Client: The target is a DUF3426 domain-containing protein from unclassified Candidatus Omnitrophota.

Target sequence: MDFESFPDIENFQKLPHQVLIKGGVPSYESGKGAELRGIVINNIGNQIGQLRVHLVLFDENRIPVFSTSAVPEPSVLPQGGIGAFMFELKDYPKAIEDHYLYTSWRFQDE

Starting minibinder: GEEEEEERILELMEELREVADNPEAFEEHLILLPAAVAASDFSPGNVAIPGPDGEYYSFPFWQ

Predicted complex (target, then binder):
């Protein structure tokens, strides 16, 4: 996943109508921790708020070994709005085999 | 197989909807869906699952 390759405006209009995530690959050094950054895109059609990004990390056996969340900036997004998020992961297990990101949010009156 | 994994994900989504009024049960079931999706080639696509207290949960197939 590489958010630097985010589509231009024409390709952006082809995105699914939902809350979308583009995140980078976590980087880590043995025993130092990891960092993961990305963006959330509101393509629902209505303003959303109380936005939170959830991260789950898995080991080599696909067992969840860590779960956390972060609030993007901004966390209230109009249609087409973009929020940035970052996870700083200390004491992270050495073997990151996979991760999954999902969001929670509410409709918010405009 | 692929079909069995898709069926498991759909079952988990239904279980989440069944407990949407119970925050503790919802939270307990919530972790199971990301694990199932991460283990498979199936993505629930354009699904927003309602949770307790008017929250929605989005599990994007594109990452």
């Amino acid at each position: 996943m590489d958010f630097e390759s985010f589509p231009d405006i024409e390709n952006f209009q082809k995105l699914p109508h939902q809350v979308l995530i583009k995140g980078g690959v976590p980087s880590y050094e043995s025993g130092k921790g990891a960092e993961l950054r990305g963006i959330v895109i509101n393509n629902i059609g209505n303003q959303i708020g109380q936005l939170r990004v959830h991260l789950v990390l898995f080991d080599e056996n696909r067992i969840p070994v860590f779960s956390t969340s972060a609030v993007p900036e901004p966390s209230v997004l109009p249609q087409g709005g973009i929020g940035a998020f970052m996870f700083e992961l200390k004491d992270y297990p050495k073997a990151i085999e996979d991760h999954y990101l999902y969001t929670s949010w509410r409709f918010q009156d405009e | 197989g692929e079909e069995e994994e898709e069926e498991r994900i759909l079952e988990l989504m239904e279980e989440l909807r069944e407990v949407a009024d119970n925050p503790e049960a919802f939270e307990e079931h919530l972790i199971l869906l990301p694990a199932a999706v991460a283990a498979s080639d199936f993505s629930p696509g354009n699904v927003a699952i309602p949770g307790p207290d008017g929250e929605y949960y989005s599990f994007p197939f594109w990452q």

Consultant: Every structure and outcome here is a prediction, and none rests on a binding measurement.

Client: The first trial changes the binder with p.Ser43Arg, p.Ala48Gln and p.Gln63Asn. What happens?

Consultant: Predicted binding improves, making this the parent, the design that further swaps build on. Binder strand residue 48 goes from grazing target Trp105 to packing against target Gln18 and hydrogen-bonding to the Val19 backbone. Asn63 gives up contacts with target Tyr100 and Leu101, and Arg43 finds no stable partner. Gln48 may drive the gain, but it is not isolated.

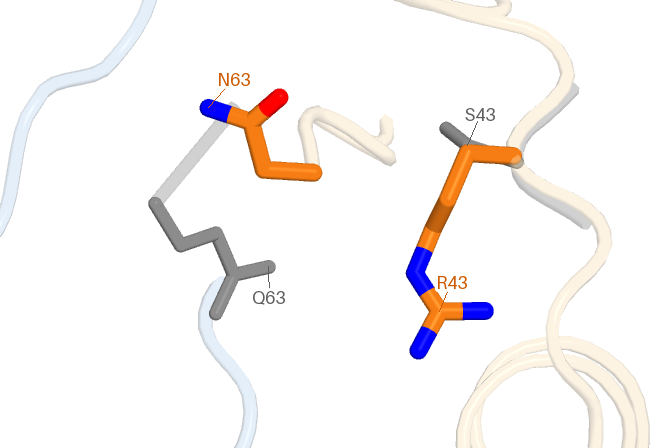
Swaps p.Gln63Asn and p.Ser43Arg, with old side chains gray and new ones orange; target residues, blue in close-ups, are too distant to appear. Only one of the repeated predictions is pictured each time, with dashes for its possible hydrogen bonds; the text counts only contacts that most of the models share.

Client: What about p.Ala35Arg, p.Ser58Thr, p.Phe59Tyr and p.Trp62His?

Consultant: The calculation strongly disfavors them and finds no reliable pose. In the parent, binder Ser58 pairs backbones with target Thr103, and binder Phe59 rests against target Tyr100 and Tyr102. Disturbing that strand may be costly, though the blame cannot be assigned.

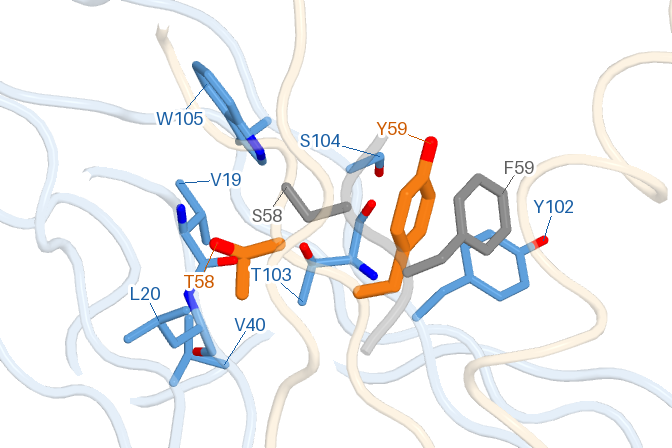
Swaps p.Ser58Thr and p.Phe59Tyr on the parent's pose, near target Tyr102, Thr103 and Trp105.

Client: And p.Asn46Pro alone?

Consultant: The predicted effect is sharply negative, without a trustworthy pose. Binder Asn46 makes a backbone hydrogen bond to target Gln18. Proline lacks an amide hydrogen and restricts the backbone, which probably suits this strand poorly.

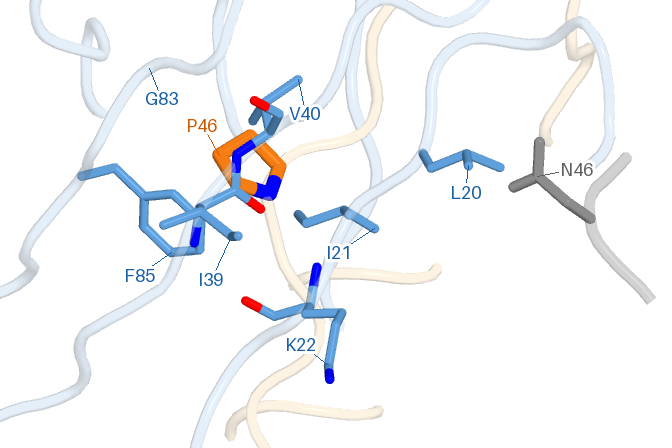
Swap p.Asn46Pro on the parent's pose, near target Leu20, Ile21 and Lys22.

Client: How do p.Asp53Glu and p.Pro60Ala fare?

Consultant: They outperform the parent in silico and are carried forward. Binder loop residue 53 keeps its backbone bond to target Arg106. Pro60 lay against target Ile21, Leu101 and Tyr102; in a shifted pose, Ala60 meets target Gln18 and pairs backbones with Ile21. Restoring an amide hydrogen plausibly helps, though neither swap is tested alone.

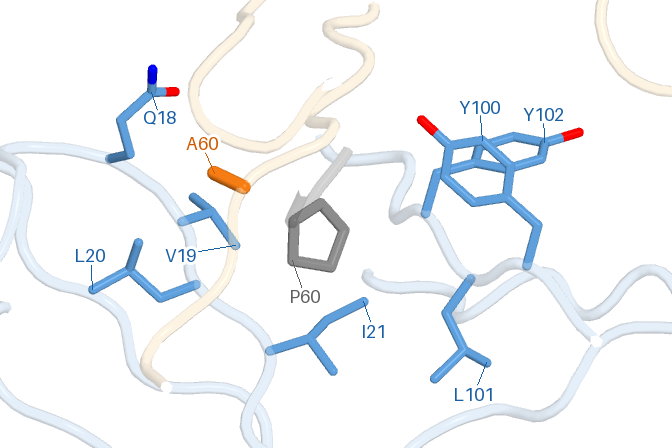
Swap p.Pro60Ala near target Gln18, Ile21 and Tyr100.

Client: What does p.Tyr56Ile do?

Consultant: It is expected to help, and joins the parent. Like tyrosine, binder Ile56 pairs backbones with target Trp105 and packs against Trp105 and Phe107. The pose shifts, bringing binder Leu30 onto target Tyr102 and binder Ile31 onto target Val56 and Pro64. Isoleucine's preference for strands may contribute.

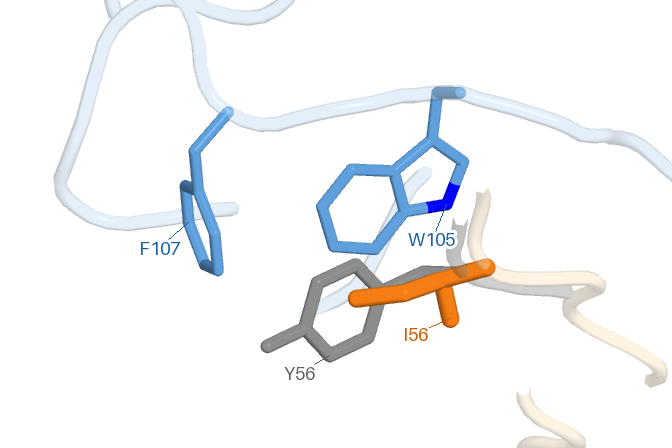
Swap p.Tyr56Ile beside target Trp105 and Phe107.

Client: Next, p.Gly45Glu with p.Tyr57Phe?

Consultant: Predicted binding falls steeply. Binder strand residue 57 keeps target Tyr102 and Ser104 but loses His54, while loop residue 45 has no lasting contact either way. The tyrosine hydroxyl may matter, but the swaps are not separated.

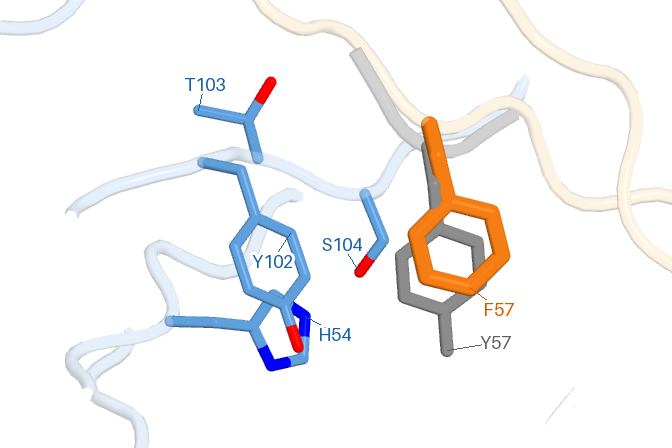
Swap p.Tyr57Phe near target His54, Tyr102 and Ser104.

Client: Suppose p.Gly45Glu comes with p.Phe61Gln and p.Trp62Leu?

Consultant: That underperforms badly in silico, and no dependable pose emerges. Of these binder residues, only Phe61 had a steady partner, target Tyr100, so losing its ring is one possible cause.

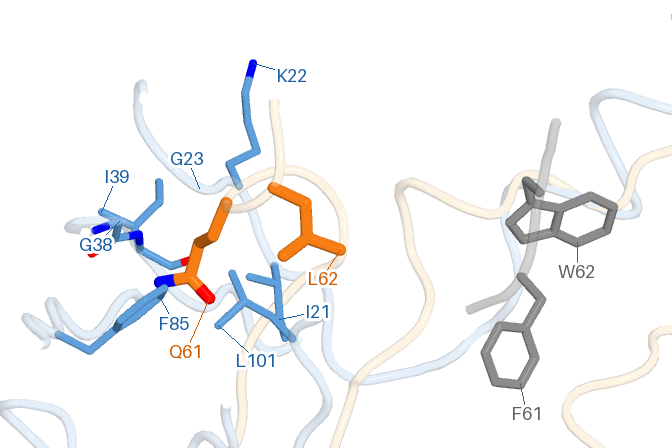
Swaps p.Trp62Leu and p.Phe61Gln on the parent's pose, near target Ile21, Lys22 and Leu101.

Client: And p.Ile31Met with p.Trp62Leu?

Consultant: The pair is expected to hurt considerably. Binder helix residue 31 leaves target Val56 and Pro64 and only brushes Ser67. Leu62 gains contacts with target Leu15, Ile21 and Lys22, which apparently do not compensate.

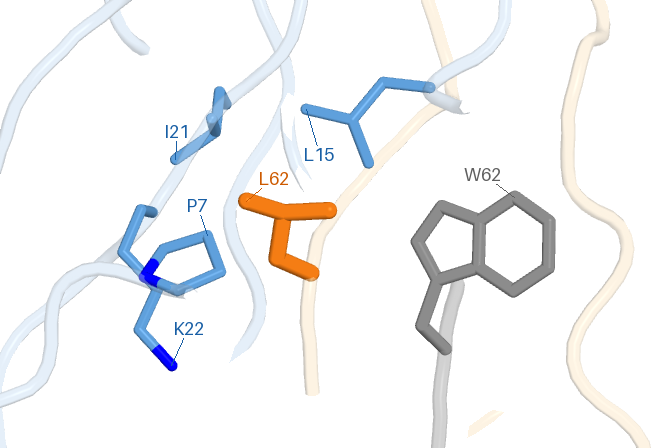
Swap p.Trp62Leu near target Leu15, Ile21 and Lys22.

Client: What comes of p.Gln48Ile, p.Gly54Glu, p.Ile56Phe and p.Ala60Ser?

Consultant: The predicted effect is strongly negative, with a different pose. Binder Ile48 packs more closely on target Gln18 and Trp105, Phe56 preserves its predecessor's contacts, and Glu54 only skims the target. Ser60 loses the parent's backbone bond to target Tyr100, but no single cause stands out.

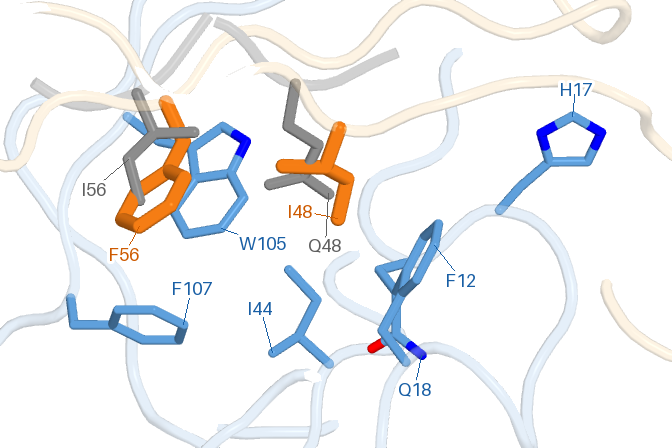
Swaps p.Ile56Phe and p.Gln48Ile near target Gln18, Trp105 and Phe107.

Client: What about p.Ile31Met by itself?

Consultant: Predicted binding is greatly reduced. Binder Met31 again abandons target Val56 and Pro64 for a glancing contact with Ser67. This parent seems to depend on a compact, branched side chain covering that hydrophobic patch.

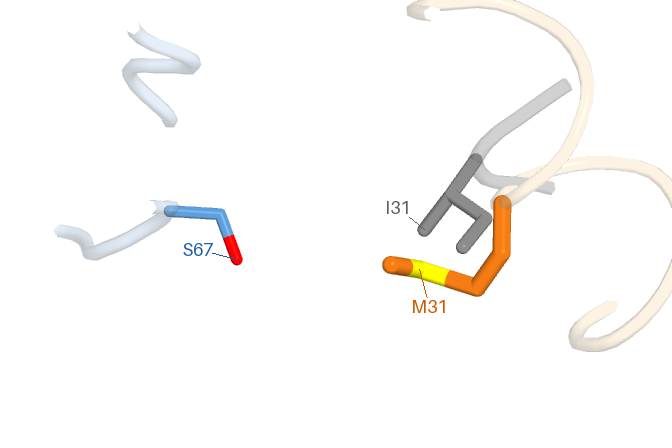
Swap p.Ile31Met near target Ser67.

Client: Now p.Ala35Thr, p.Pro44Asn and p.Asn46Pro?

Consultant: They are heavily disfavored by the calculation. The pose shifts, and binder helix residue 35 moves from target Pro64 to Phe58. Asn44 and Pro46 only graze target Gln18, and the hydrogen bond from position 46 disappears, consistent with proline's earlier result.

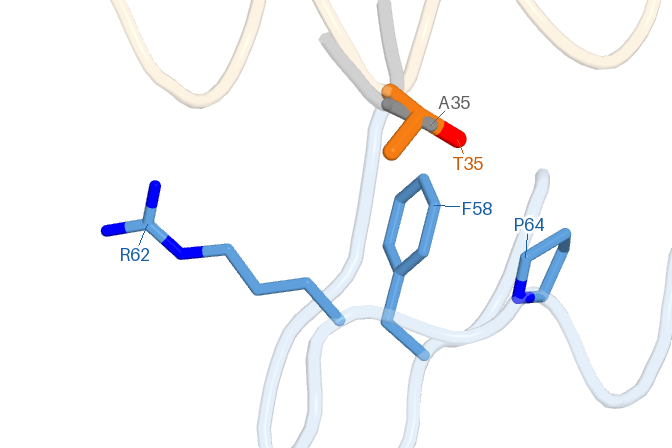
Swap p.Ala35Thr near target Phe58, Arg62 and Pro64.

Client: How does p.Trp62Leu do alone?

Consultant: It underperforms in silico, though less severely. Binder Trp62 has no steady contact in this parent, whereas Leu62 pairs backbones with target Ile21 and leans on Lys22. The contacts do not explain the decline.

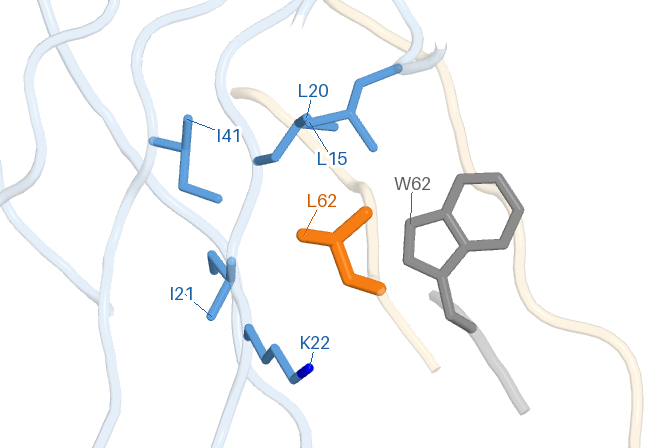
Swap p.Trp62Leu near target Leu15, Ile21 and Lys22.

Client: And p.Asn46His with p.Phe61Gly?

Consultant: Predicted binding drops a long way. Binder His46 still engages target Gln18, but Gly61 loses target Tyr100. Glycine removes the ring and may loosen the strand, making it the likelier cause.

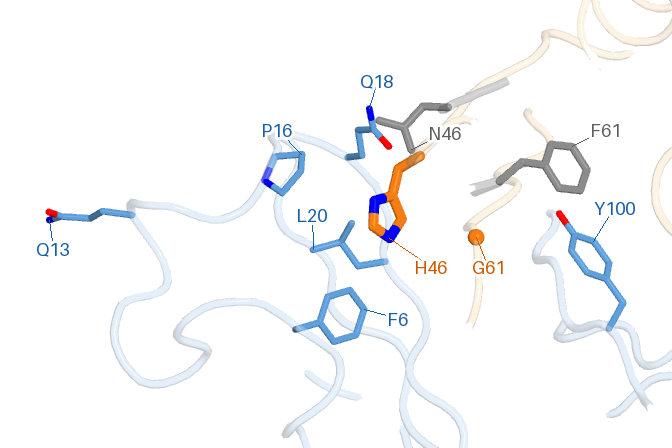
Swaps p.Asn46His and p.Phe61Gly near target Pro16, Gln18 and Tyr100.

Client: What is the result for p.Pro34Met and p.Phe59Val?

Consultant: They are expected to hurt substantially. Binder helix residue 34 extends its reach from target Tyr100 to Val56, Phe58 and Tyr102, while Val59 still touches target Tyr102. The pose shifts, so the bulkier methionine or the lost ring may spoil the fit.

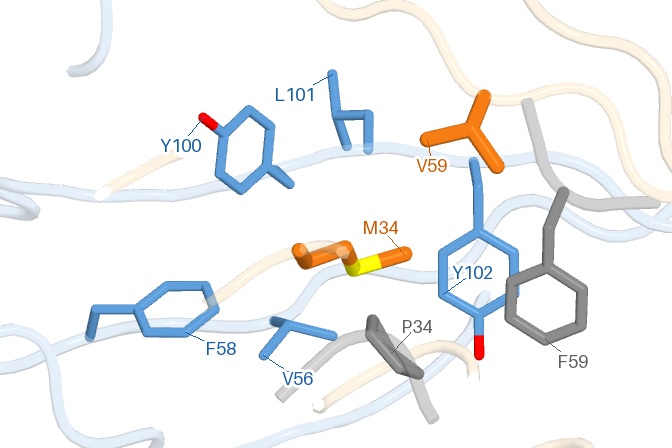
Swaps p.Pro34Met and p.Phe59Val near target Val56, Phe58, Tyr100 and Tyr102.

Client: Then p.Phe59Glu with p.Phe61Leu?

Consultant: The calculation strongly disfavors them, yielding no credible pose. The binder's phenylalanines rested on target Tyr102 and Tyr100 respectively. Removing both rings and placing a charge there probably suits this aromatic surface badly.

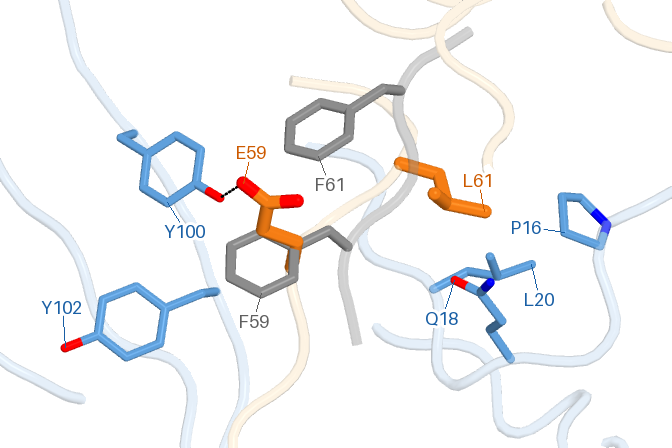
Swaps p.Phe59Glu and p.Phe61Leu near target Tyr100 and Tyr102.

Client: How about p.Ile31Met, p.Asn46Pro and p.Phe61Gln together?

Consultant: The predicted effect is large and negative. Binder Met31 loses its hold on target Val56 and Pro64, and Pro46 touches target Gln18 without hydrogen-bonding. Gln61 trades packing on target Tyr100 for a bond to the Leu101 backbone. Each change could contribute.

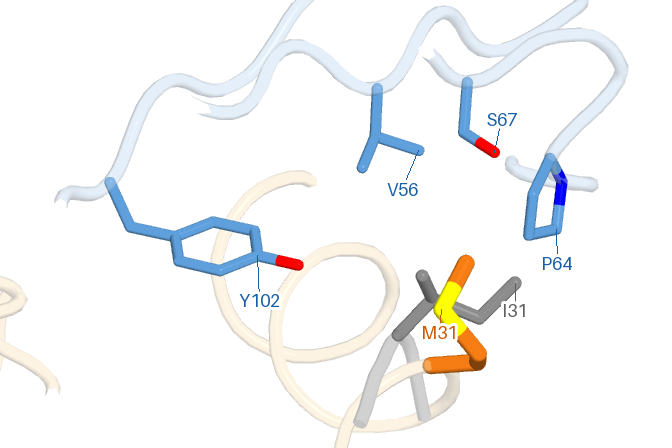
Swap p.Ile31Met near target Val56, Pro64 and Ser67.

Client: And p.Ile31Met, p.Pro34Val, p.Gly45Glu and p.Gln48Thr?

Consultant: This set outperforms the parent in silico and is kept. Binder Met31 and Glu45 make no stable contact, but Val34 moves from proline's place on target Tyr100 to cover Val56 and Pro64, perhaps replacing Ile31. Thr48 hydrogen-bonds to target Gln18, which glutamine only brushed, and binder Asp41 gains a salt bridge with target Arg62. No swap can take the credit alone.

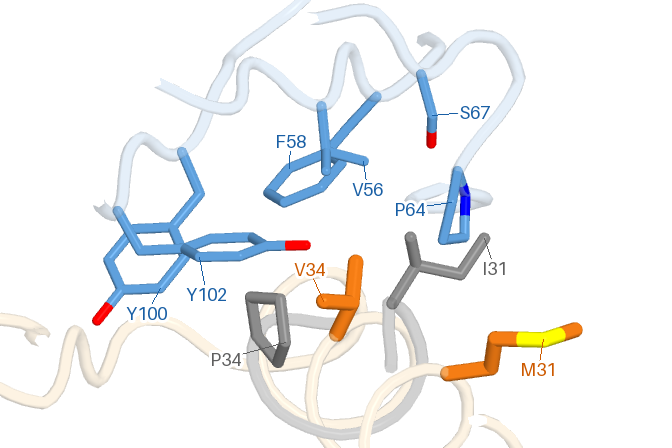
Swaps p.Pro34Val and p.Ile31Met near target Val56, Pro64 and Tyr100.

Client: Which design comes out best overall?

Consultant: That last one, with a confidently modelled interface and predicted binding far better than the start.

Final sequence: GEEEEEERILELMEELREVADNPEAFEEHLMLLVAAVAASDFRPENVTIPGPEGEIYSFAFWN

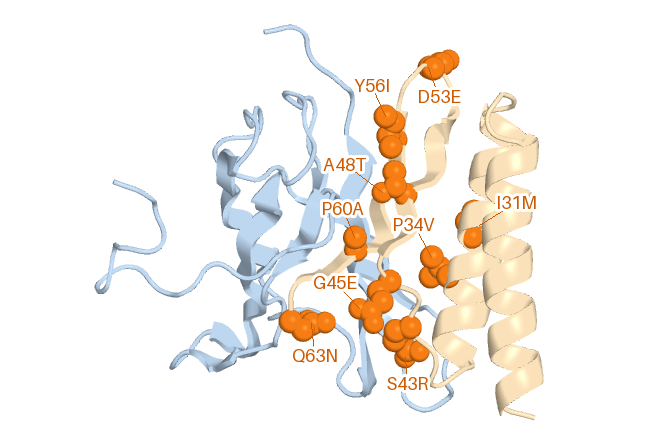
The final complex, with the target pale blue, the binder pale orange and side chains changed from the start as orange spheres.

Client: So what does this target want from a binder?

Consultant: The predictions favor a strand whose backbone pairs with target Trp105 and Thr103 through binder positions 56 and 58, and with target Ile21 through 60 and 62. Along it they favor isoleucine at 56, alanine at 60, tryptophan at 62, and rings at 57, 59 and 61 against target Tyr100 and Tyr102, although those rings are only changed alongside other swaps.

On the binder's helix, they favor a branched hydrophobic residue at 31 or 34 covering target Val56 and Pro64. The best model also places polar binder residues 46 and 48 by target Gln18, and pairs binder Asp41 and Arg43 with target Arg62 and Asp98.

They disfavor proline at binder position 46, removing the strand's aromatic rings, and leaving the hydrophobic patch uncovered. Extra contacts alone do not ensure better predicted binding.